Nanobody edits against a DUF5666 protein

The target is a DUF5666 domain-containing protein from Xanthomonadaceae.

Target sequence: MALAAASCATAPETAAPEGGRMRVEGTITSIDTQPWAYDGNAIVELDVAGRGAVRVELPARWNLCKAEPVDVQALAVGMRVQAVGESTGEGGVVVCQDAADRLAPLQ

Starting nanobody, numbered sequentially along the chain: QVQLVESGGGSVQAGGSLRLSCAASGTISSIDVMGWFRQAPGKEREGVAALNSDIDKYYYADSVKGRFTVSLDNAKNTVYLQMNSLKPEDTALYYCAALEFSSSYTSSSWRKIYWGQGTQVTVSA

Backbone model:
């Protein structure tokens, strides 16, 4: 089958491993903390030059992540930030499992 | 997989106390966080208390701080919720939960949550 990759179920050849660490810099395009009310992750979207949209996920406090809580009140759309966290394998980043994980303004 | 069995629910007058237990079994070595959620009729499920004993971190909802205490007995793989000074507002179905952070390269989820079936707590005025 010459078009096996055209099958909707085929995994990408270069998919990033889950659990790998990811470091990106970008501009905040949106901040959505509504999911915290229902044990979801807050979503901060970044525009990352040369990569496009990256979703940074911030778990609710119940998850007791090793990372320090992100001060979302200090963040705003248009702000330049760095995100460090665990890759979800779908182009997202979760700030949780490592004490060095962060979402913070660039200096 | 992980199975969670709650016990200790019941009816009590306001000001009273109850202790909930949640025994975990199965492949429990991968569990990072254990804790309690609750859901009252007509409300969303909310987190109540949790602990991550590996890093000595605790969570308590503001509405229960100072009244509820979560603890873990490692020898029995059992998490407890001590509920003191109970109020009618604490009436809910209480669920035990266990959280496992993902280690799978093929998963889009960053965590897996195991849920118990729930135990009812009813607090009369």
């Amino acid at each position: 089958m010459a078009l096996a990759a055209a099958s909707c179920a085929t995994a990408p050849e270069t998919a990033a491993p889950e659990g790998g660490r990811m470091r990106v810099e970008g501009t905040i395009t949106s901040i959505d903390t509504q999911p915290w009310a229902y044990d979801g992750n807050a979503i901060v979207e970044l525009d990352v030059a040369g990569r496009g949209a990256v979703r940074v996920e911030l778990p609710a406090r119940w998850n007791l992540c090793k990372a320090e809580p992100v001060d979302v009140q200090a963040l705003a759309v248009g702000m330049r930030v760095q995100a460090v966290g665990e890759s979800t394998g779908e182009g997202g980043v979760v700030v949780c499992q490592d004490a060095a994980d962060r979402l913070a303004p660039l200096q | 997989q992980v199975q969670l069995v709650e016990s200790g629910g019941g009816s009590v007058q306001a000001g009273g106390s109850l202790r909930l237990s949640c025994a975990a079994s199965g492949t429990i070595s991968s569990i990072d966080v254990m804790g309690w959620f609750r859901q009252a009729p007509g409300k969303e499920r909310e987190g109540v208390a949790a602990l991550n004993s590996d890093i000595d971190k605790y969570y308590y909802a503001d509405s229960v701080k100072g009244r509820f205490t979560v603890s873990l007995d490692n020898a029995k793989n059992t998490v407890y919720l001590q509920m003191n000074s109970l109020k009618p507002e604490d009436t809910a179905l209480y669920y035990c939960a266990a959280l496992e952070f993902s280690s799978s390269y093929t998963s889009s989820s960053w965590r897996k949550i195991y849920w118990g079936q729930g135990t009812q707590v009813t607090v009369s005025a």

All structures and outcomes here are computed predictions, and none has been checked by experiment.

1. With the starting nanobody as the reference, what do L99F and Y105L do? In CDR3, Leu99 rests against the target's helical Trp62 and Asn63, while Tyr105 grazes target Glu18. Predicted binding is about the same, so the reference stays. Phe99 keeps both partners, and Leu105 meets target Gly20 and Ser87. Position 99 seems to have room for a nonpolar ring.

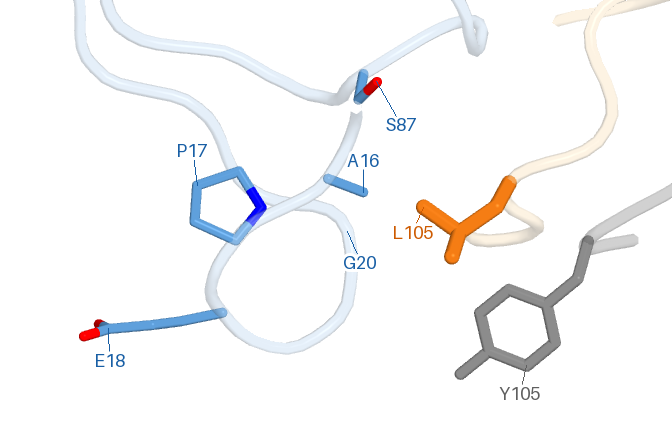
Y105L near target Glu18, Gly20 and Ser87, with the old side chain gray, the new one orange and the target blue. Here and below, any dashes link polar atoms that lie close in one sampled model; a bond that most other predictions lack is treated as absent in the text.

2. What follows from I55M and R111N? Ile55 in CDR2 lies against target Lys66. Arg111 in CDR3 forms a salt bridge with target Asp39 and hydrogen-bonds to its backbone and to target Asn63. The pair is predicted to diminish binding greatly. Met55 still meets Lys66, but Asn111 only brushes Asn63, and binder Asn52 loses its hydrogen bond to the target's Leu64 backbone. Losing arginine's charge and reach is the likeliest cause.

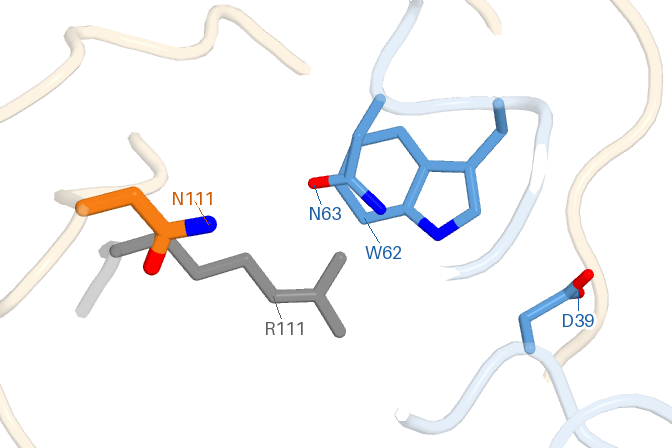
R111N beside target Asp39, Trp62 and Asn63.

3. How does a mutant with Y58F and W110Y fare? Binder Tyr58 skims target Leu64, whereas Trp110 in CDR3 nestles among target Asn41, Pro59, Asn63 and Val94. Predicted binding diminishes sharply, and no reliable pose emerges. Tyrosine may be too small or polar for tryptophan's niche, though neither edit is tested alone.

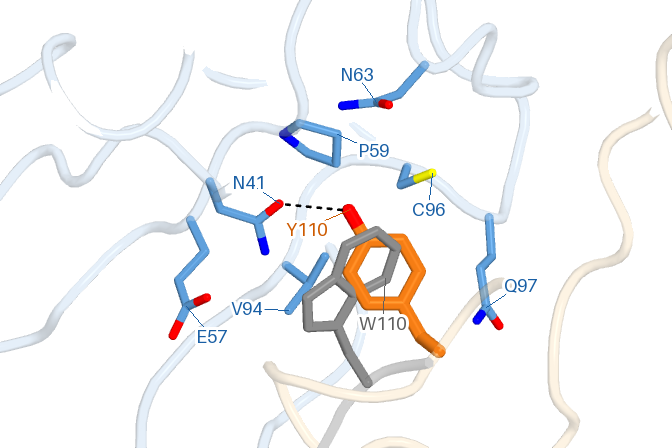
W110Y among target Asn41, Pro59, Asn63 and Val94.

4. What happens with I55N and K57G in CDR2? Ile55 contacts target Lys66, while Lys57 lies along target Leu64 and hydrogen-bonds to the neighboring Cys65 backbone. These edits are predicted to diminish binding. Asn55 hardly reaches Lys66 and Gly57 hardly reaches Leu64, suggesting that this target loop is left poorly covered.

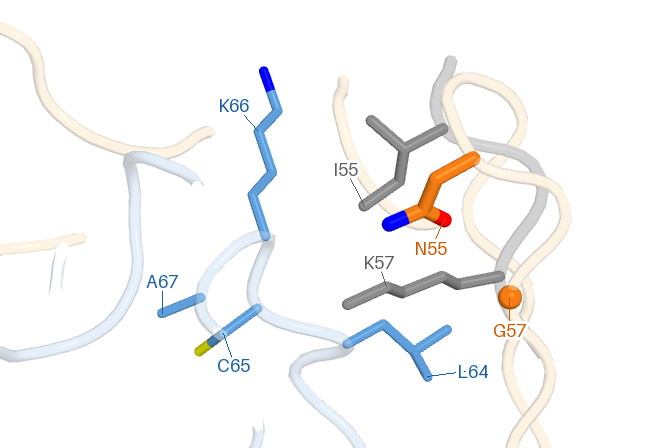
K57G and I55N along target Leu64, Cys65 and Lys66.

5. Do K57R and S102G matter? Binder Lys57 engages target Leu64 and Cys65, and Ser102 in CDR3 brushes target Gln97. Modelled binding holds steady, and the reference is kept. Arg57 hydrogen-bonds to the target backbone at Cys65 and Ala67 and forms a salt bridge with Glu68. The Gly102 backbone bonds to Gln97. These polar contacts may only repay the cost of displacing water.

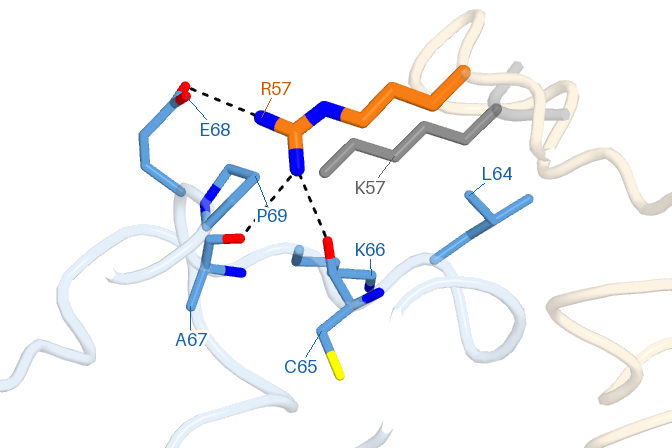
K57R near target Cys65, Ala67 and Glu68.

6. What is the effect of T106S and R111D in CDR3? Thr106 lightly touches target Glu18, and Arg111 bonds to target Asp39 and Asn63. The mutant is predicted to diminish binding severely and cannot be placed with confidence. Asp111 would put a negative charge near Asp39, probably turning attraction into repulsion.

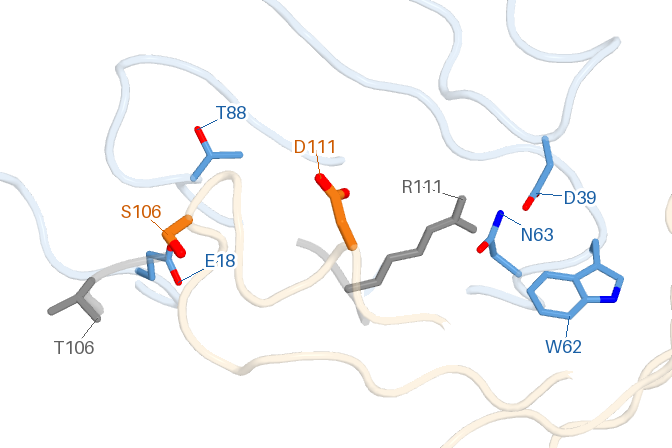
R111D and T106S, laid onto the reference pose, near target Glu18, Asp39 and Asn63.

7. What about L99Y with S109K? Binder Leu99 contacts target Trp62 and Asn63, while Ser109, also in CDR3, has no consistent partner. Expected binding diminishes greatly, leaving the pose uncertain. Since phenylalanine is tolerated at 99, burying tyrosine's extra hydroxyl may be costly, but the new lysine could also be responsible.

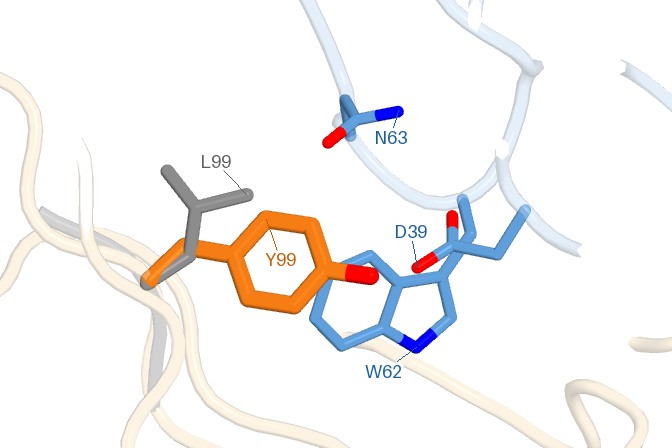
L99Y, laid onto the reference pose, beside target Asp39, Trp62 and Asn63.

8. How do Y58P and I113T affect the complex? Binder Tyr58 grazes target Leu64, and Ile113 in CDR3 leans on target Trp62. Together they are predicted to diminish binding steeply, with no dependable pose. Proline may distort the CDR2 backbone, and threonine offers Trp62 less nonpolar surface.

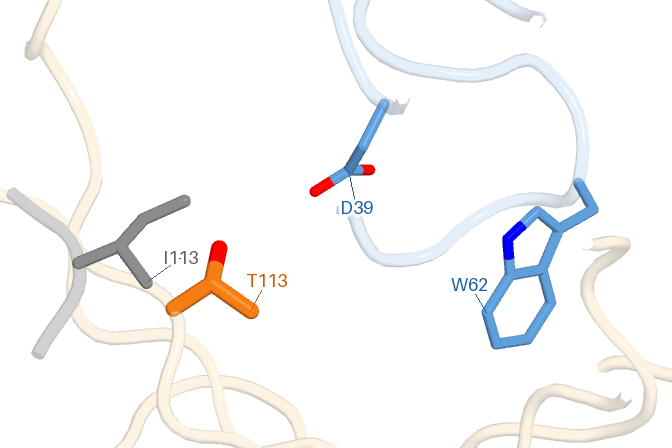
I113T beside target Asp39 and Trp62.

9. What comes of F101S and R111S? Phe101 in CDR3 covers target Cys96 and Gln97, while Arg111 links to target Asp39 and Asn63. Predicted binding is greatly diminished, and the binder's placement is unclear. Serine probably cannot replace either the ring's broad surface or the arginine's salt bridge.

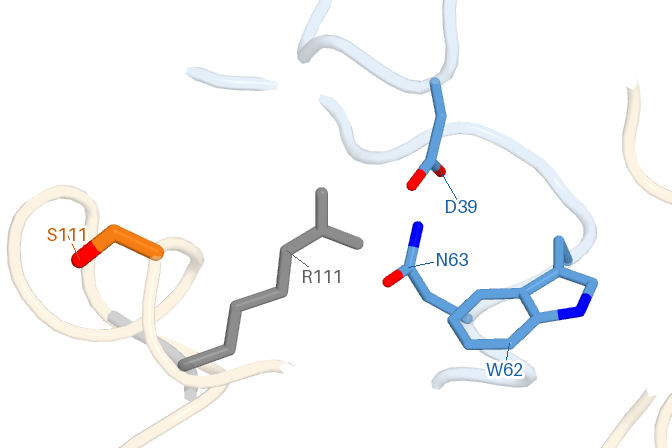
R111S, laid onto the reference pose, near target Asp39, Trp62 and Asn63.

10. Where do L99M and R111V lead? Binder Leu99 sits against target Trp62 and Asn63, and Arg111 bonds to target Asp39 and Asn63. This combination is predicted to diminish binding by a wide margin. No trustworthy pose results, but valine's side chain can make none of arginine's polar bonds, which plausibly contributes.

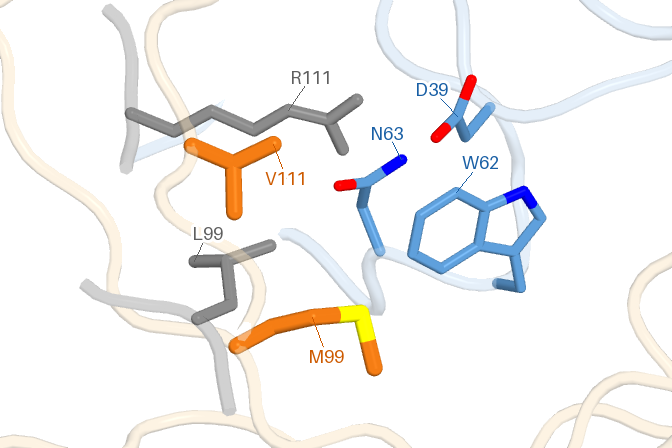
R111V and L99M with target Asp39, Trp62 and Asn63.

11. What changes with L51I and S109P? Leu51 in CDR2 scarcely meets target Leu64, and binder Ser109 makes no lasting contact. Predicted binding is essentially unchanged, so neither edit is kept. Both new residues stay peripheral, which may explain the tolerance, although binder Trp110 gains contact with target Cys96 and a backbone hydrogen bond to Gln97.

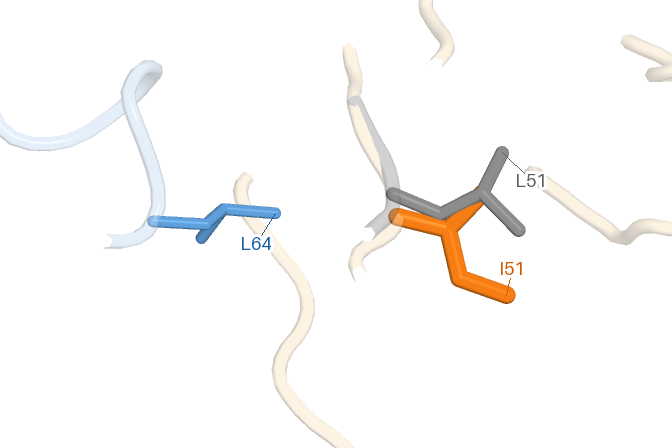
L51I near target Leu64.

12. How does the design respond to L99I and S104T in CDR3? Leu99 touches target Trp62 and Asn63, and Ser104 skims target Glu18. Modelled binding stays about level, and the reference stands. Ile99 keeps both partners, Thr104 has no steady one, and binder Phe101 also reaches Asn63. Isoleucine apparently supplies much the same nonpolar surface as leucine.

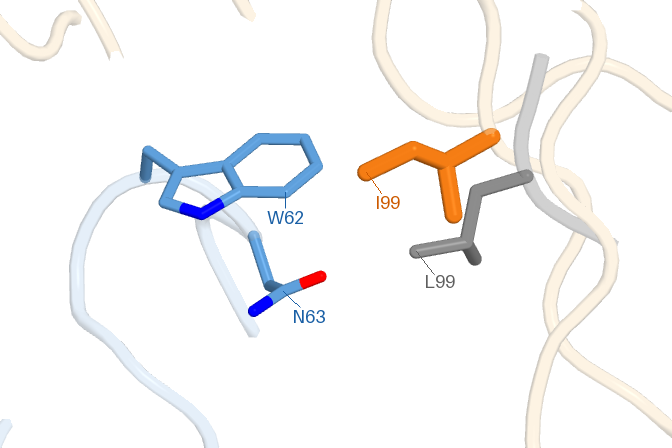
L99I beside target Trp62 and Asn63.

13. What do N52S and L99D bring? Asn52 in CDR2 rests on target Leu64 and hydrogen-bonds to its backbone, while binder Leu99 meets target Trp62 and Asn63. They are predicted to diminish binding drastically, and the pose is unresolved. Burying a charge beside Trp62 is a likely penalty, though shortening residue 52 may add to it.

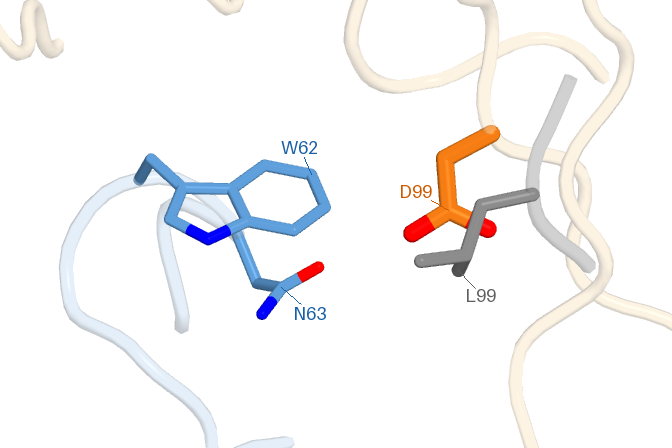
L99D beside target Trp62 and Asn63.

14. What if Y59E accompanies R111F? Tyr59 in CDR2 spans target Arg61, Trp62 and Leu64, and binder Arg111 bonds to target Asp39 and Asn63. Predicted binding diminishes. Glu59 gains a salt bridge with Arg61 but leaves Leu64, and Phe111 lies against Asn63 without arginine's bonds. These contacts and added CDR3 packing may partly offset the loss at Asp39.

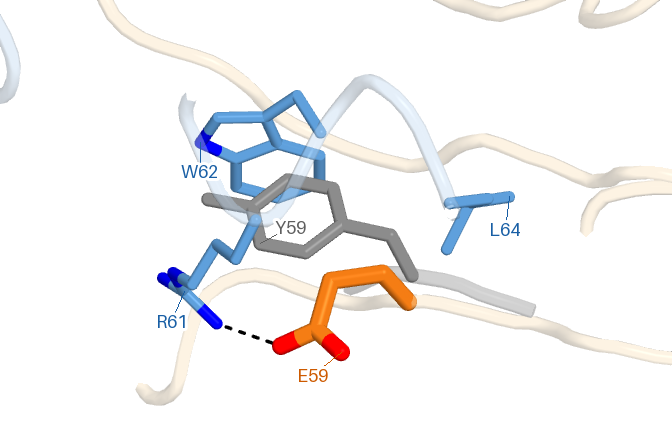
Y59E near target Arg61, Trp62 and Leu64.

15. How do Y58S and R111T compare with the reference? Binder Tyr58 brushes target Leu64, while Arg111 joins target Asp39 and Asn63. The edits are predicted to diminish binding heavily, giving no credible pose. Short, neutral threonine probably leaves Asp39 without its partner, although removing the ring at 58 may also matter.

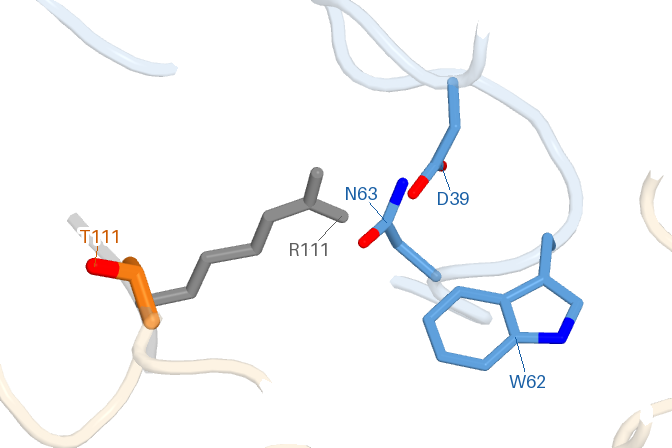
R111T, laid onto the reference pose, near target Asp39, Trp62 and Asn63.

16. What results from I55Y and Y58F in CDR2? Ile55 lies against target Lys66, and Tyr58 grazes target Leu64. The pair is predicted to boost binding, and this mutant becomes the reference. Tyr55 has no steady target contact, and Phe58 still only grazes Leu64. The backbone of binder Ala49 gains a hydrogen bond to target Trp62, and binder Trp110 reaches target Cys96, while binder Asn52 and Arg111 lose their bonds to the target backbone. The edited residues' contacts do not explain the gain, which may reflect subtly different seating.

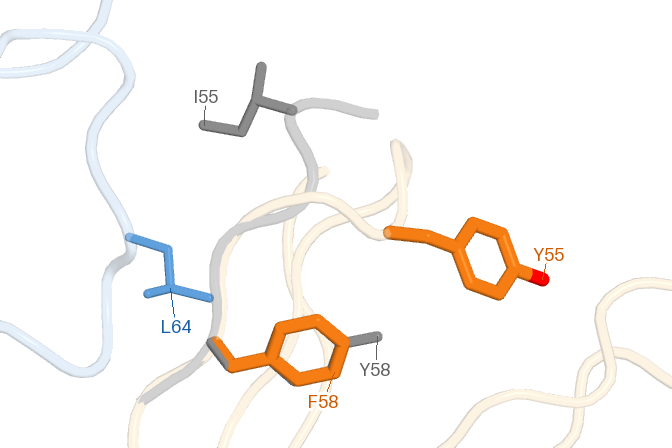
I55Y and Y58F near target Leu64, with the unedited binder laid onto the mutant's pose.

17. What do K57Y and Y105P do to this reference? Binder Lys57 now lies on target Leu64 and hydrogen-bonds to the Cys65 and Lys66 backbones, while binder Tyr105 covers target Gly19, Gly20 and Glu86. Expected binding diminishes greatly. Tyr57 keeps only Leu64, and Pro105 merely skims target Glu86 through Gly89. The pose shifts, giving binder Ser107 a hydrogen bond to target Glu57 but costing contacts with target Trp62. Both the lost backbone bonds and a stiffer CDR3 could contribute.

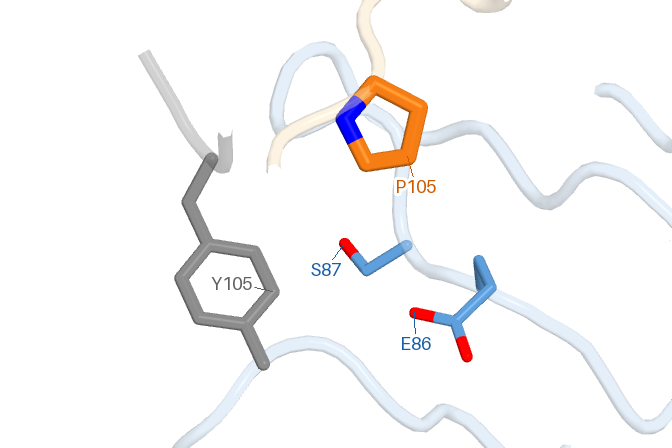
Y105P near target Glu86 and Ser87, with the unedited binder laid onto the mutant's pose.

18. How do L99M and W110F play out? Binder Leu99 contacts target Trp62 and Asn63. Binder Trp110 touches target Asn41, Pro59, Asn63, Val94 and Cys96, and its backbone bonds to target Gln97. The mutant is predicted to diminish binding. Phe110 keeps the packing partners but loses that bond, Met99 leaves Asn63, and binder Ala49, Ala50 and Ala97 lose Trp62. A smaller ring and a more flexible chain may fit less snugly.

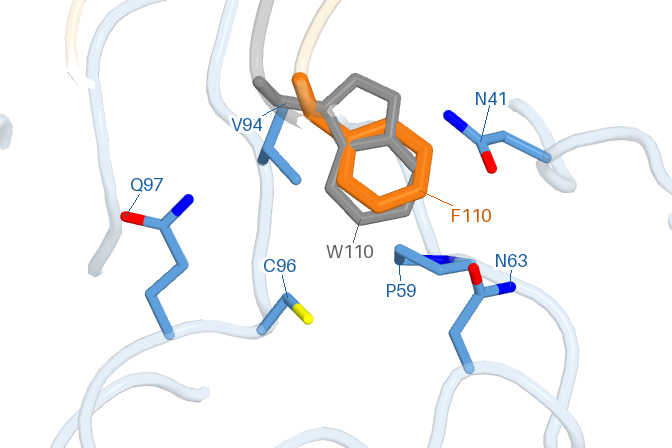
W110F among target Asn41, Pro59, Asn63, Val94, Cys96 and Gln97.

19. What happens with G35I and S102R? Gly35 in CDR1 hardly reaches target Trp62, and binder Ser102 brushes target Gln97. These edits are predicted to boost binding and pass into the reference. Ile35 now presses against Trp62, while Arg102 still only brushes Gln97. Binder Val33 gains target Asn63, and binder Ala49, Ala97 and Leu99 give up contacts with Trp62. Isoleucine probably fills space that glycine leaves empty, though its share of the gain is not isolated.

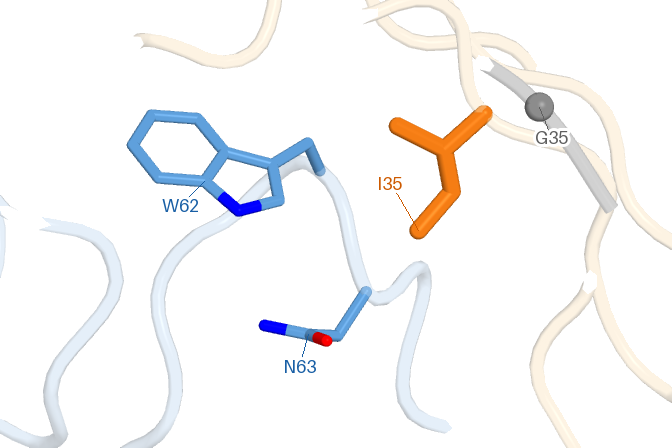
G35I beside target Trp62 and Asn63.

The best design overall carries G35I, I55Y, Y58F and S102R. Together they are predicted to boost binding greatly over the starting nanobody, with a confidently modelled interface.

Final sequence: QVQLVESGGGSVQAGGSLRLSCAASGTISSIDVMIWFRQAPGKEREGVAALNSDYDKFYYADSVKGRFTVSLDNAKNTVYLQMNSLKPEDTALYYCAALEFRSSYTSSSWRKIYWGQGTQVTVSA

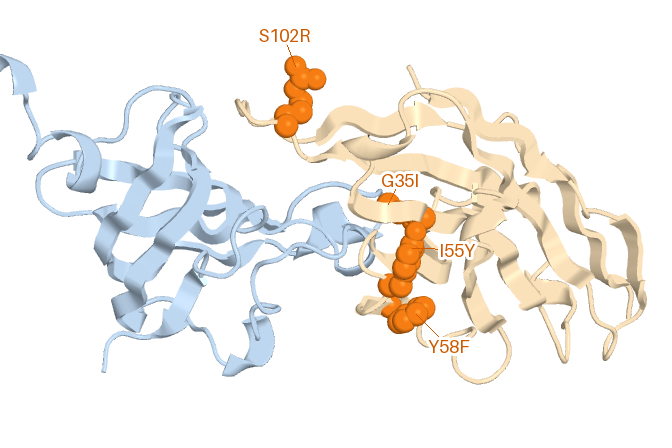
The final complex, with the target pale blue, the binder pale orange and the side chains that differ from the start as orange spheres.

The predictions favor a binder that surrounds target Trp62, Asn63 and Leu64 with nonpolar and aromatic side chains, here Val33, Ile35, Phe37, Tyr59 and Leu99. Isoleucine and phenylalanine also serve at 99. In CDR3, they favor Arg111 for its bonds to target Asp39 and Asn63, Trp110 for the niche around target Pro59 and Val94, and rings at 101 and 105 near target Gln97. Binder position 57 suits lysine or arginine, both long enough to donate hydrogen bonds to the target backbone around Cys65. Binder Tyr55 and Phe58 are favored as a pair despite little direct contact.

Because every mutant pairs two edits, single-residue lessons remain inferences. The most consistent is to keep Arg111, since every mutant replacing it has diminished predicted binding. The predictions also discourage smaller rings at 110, aspartate or tyrosine at 99, glycine or tyrosine at 57, and proline at 58 or 105.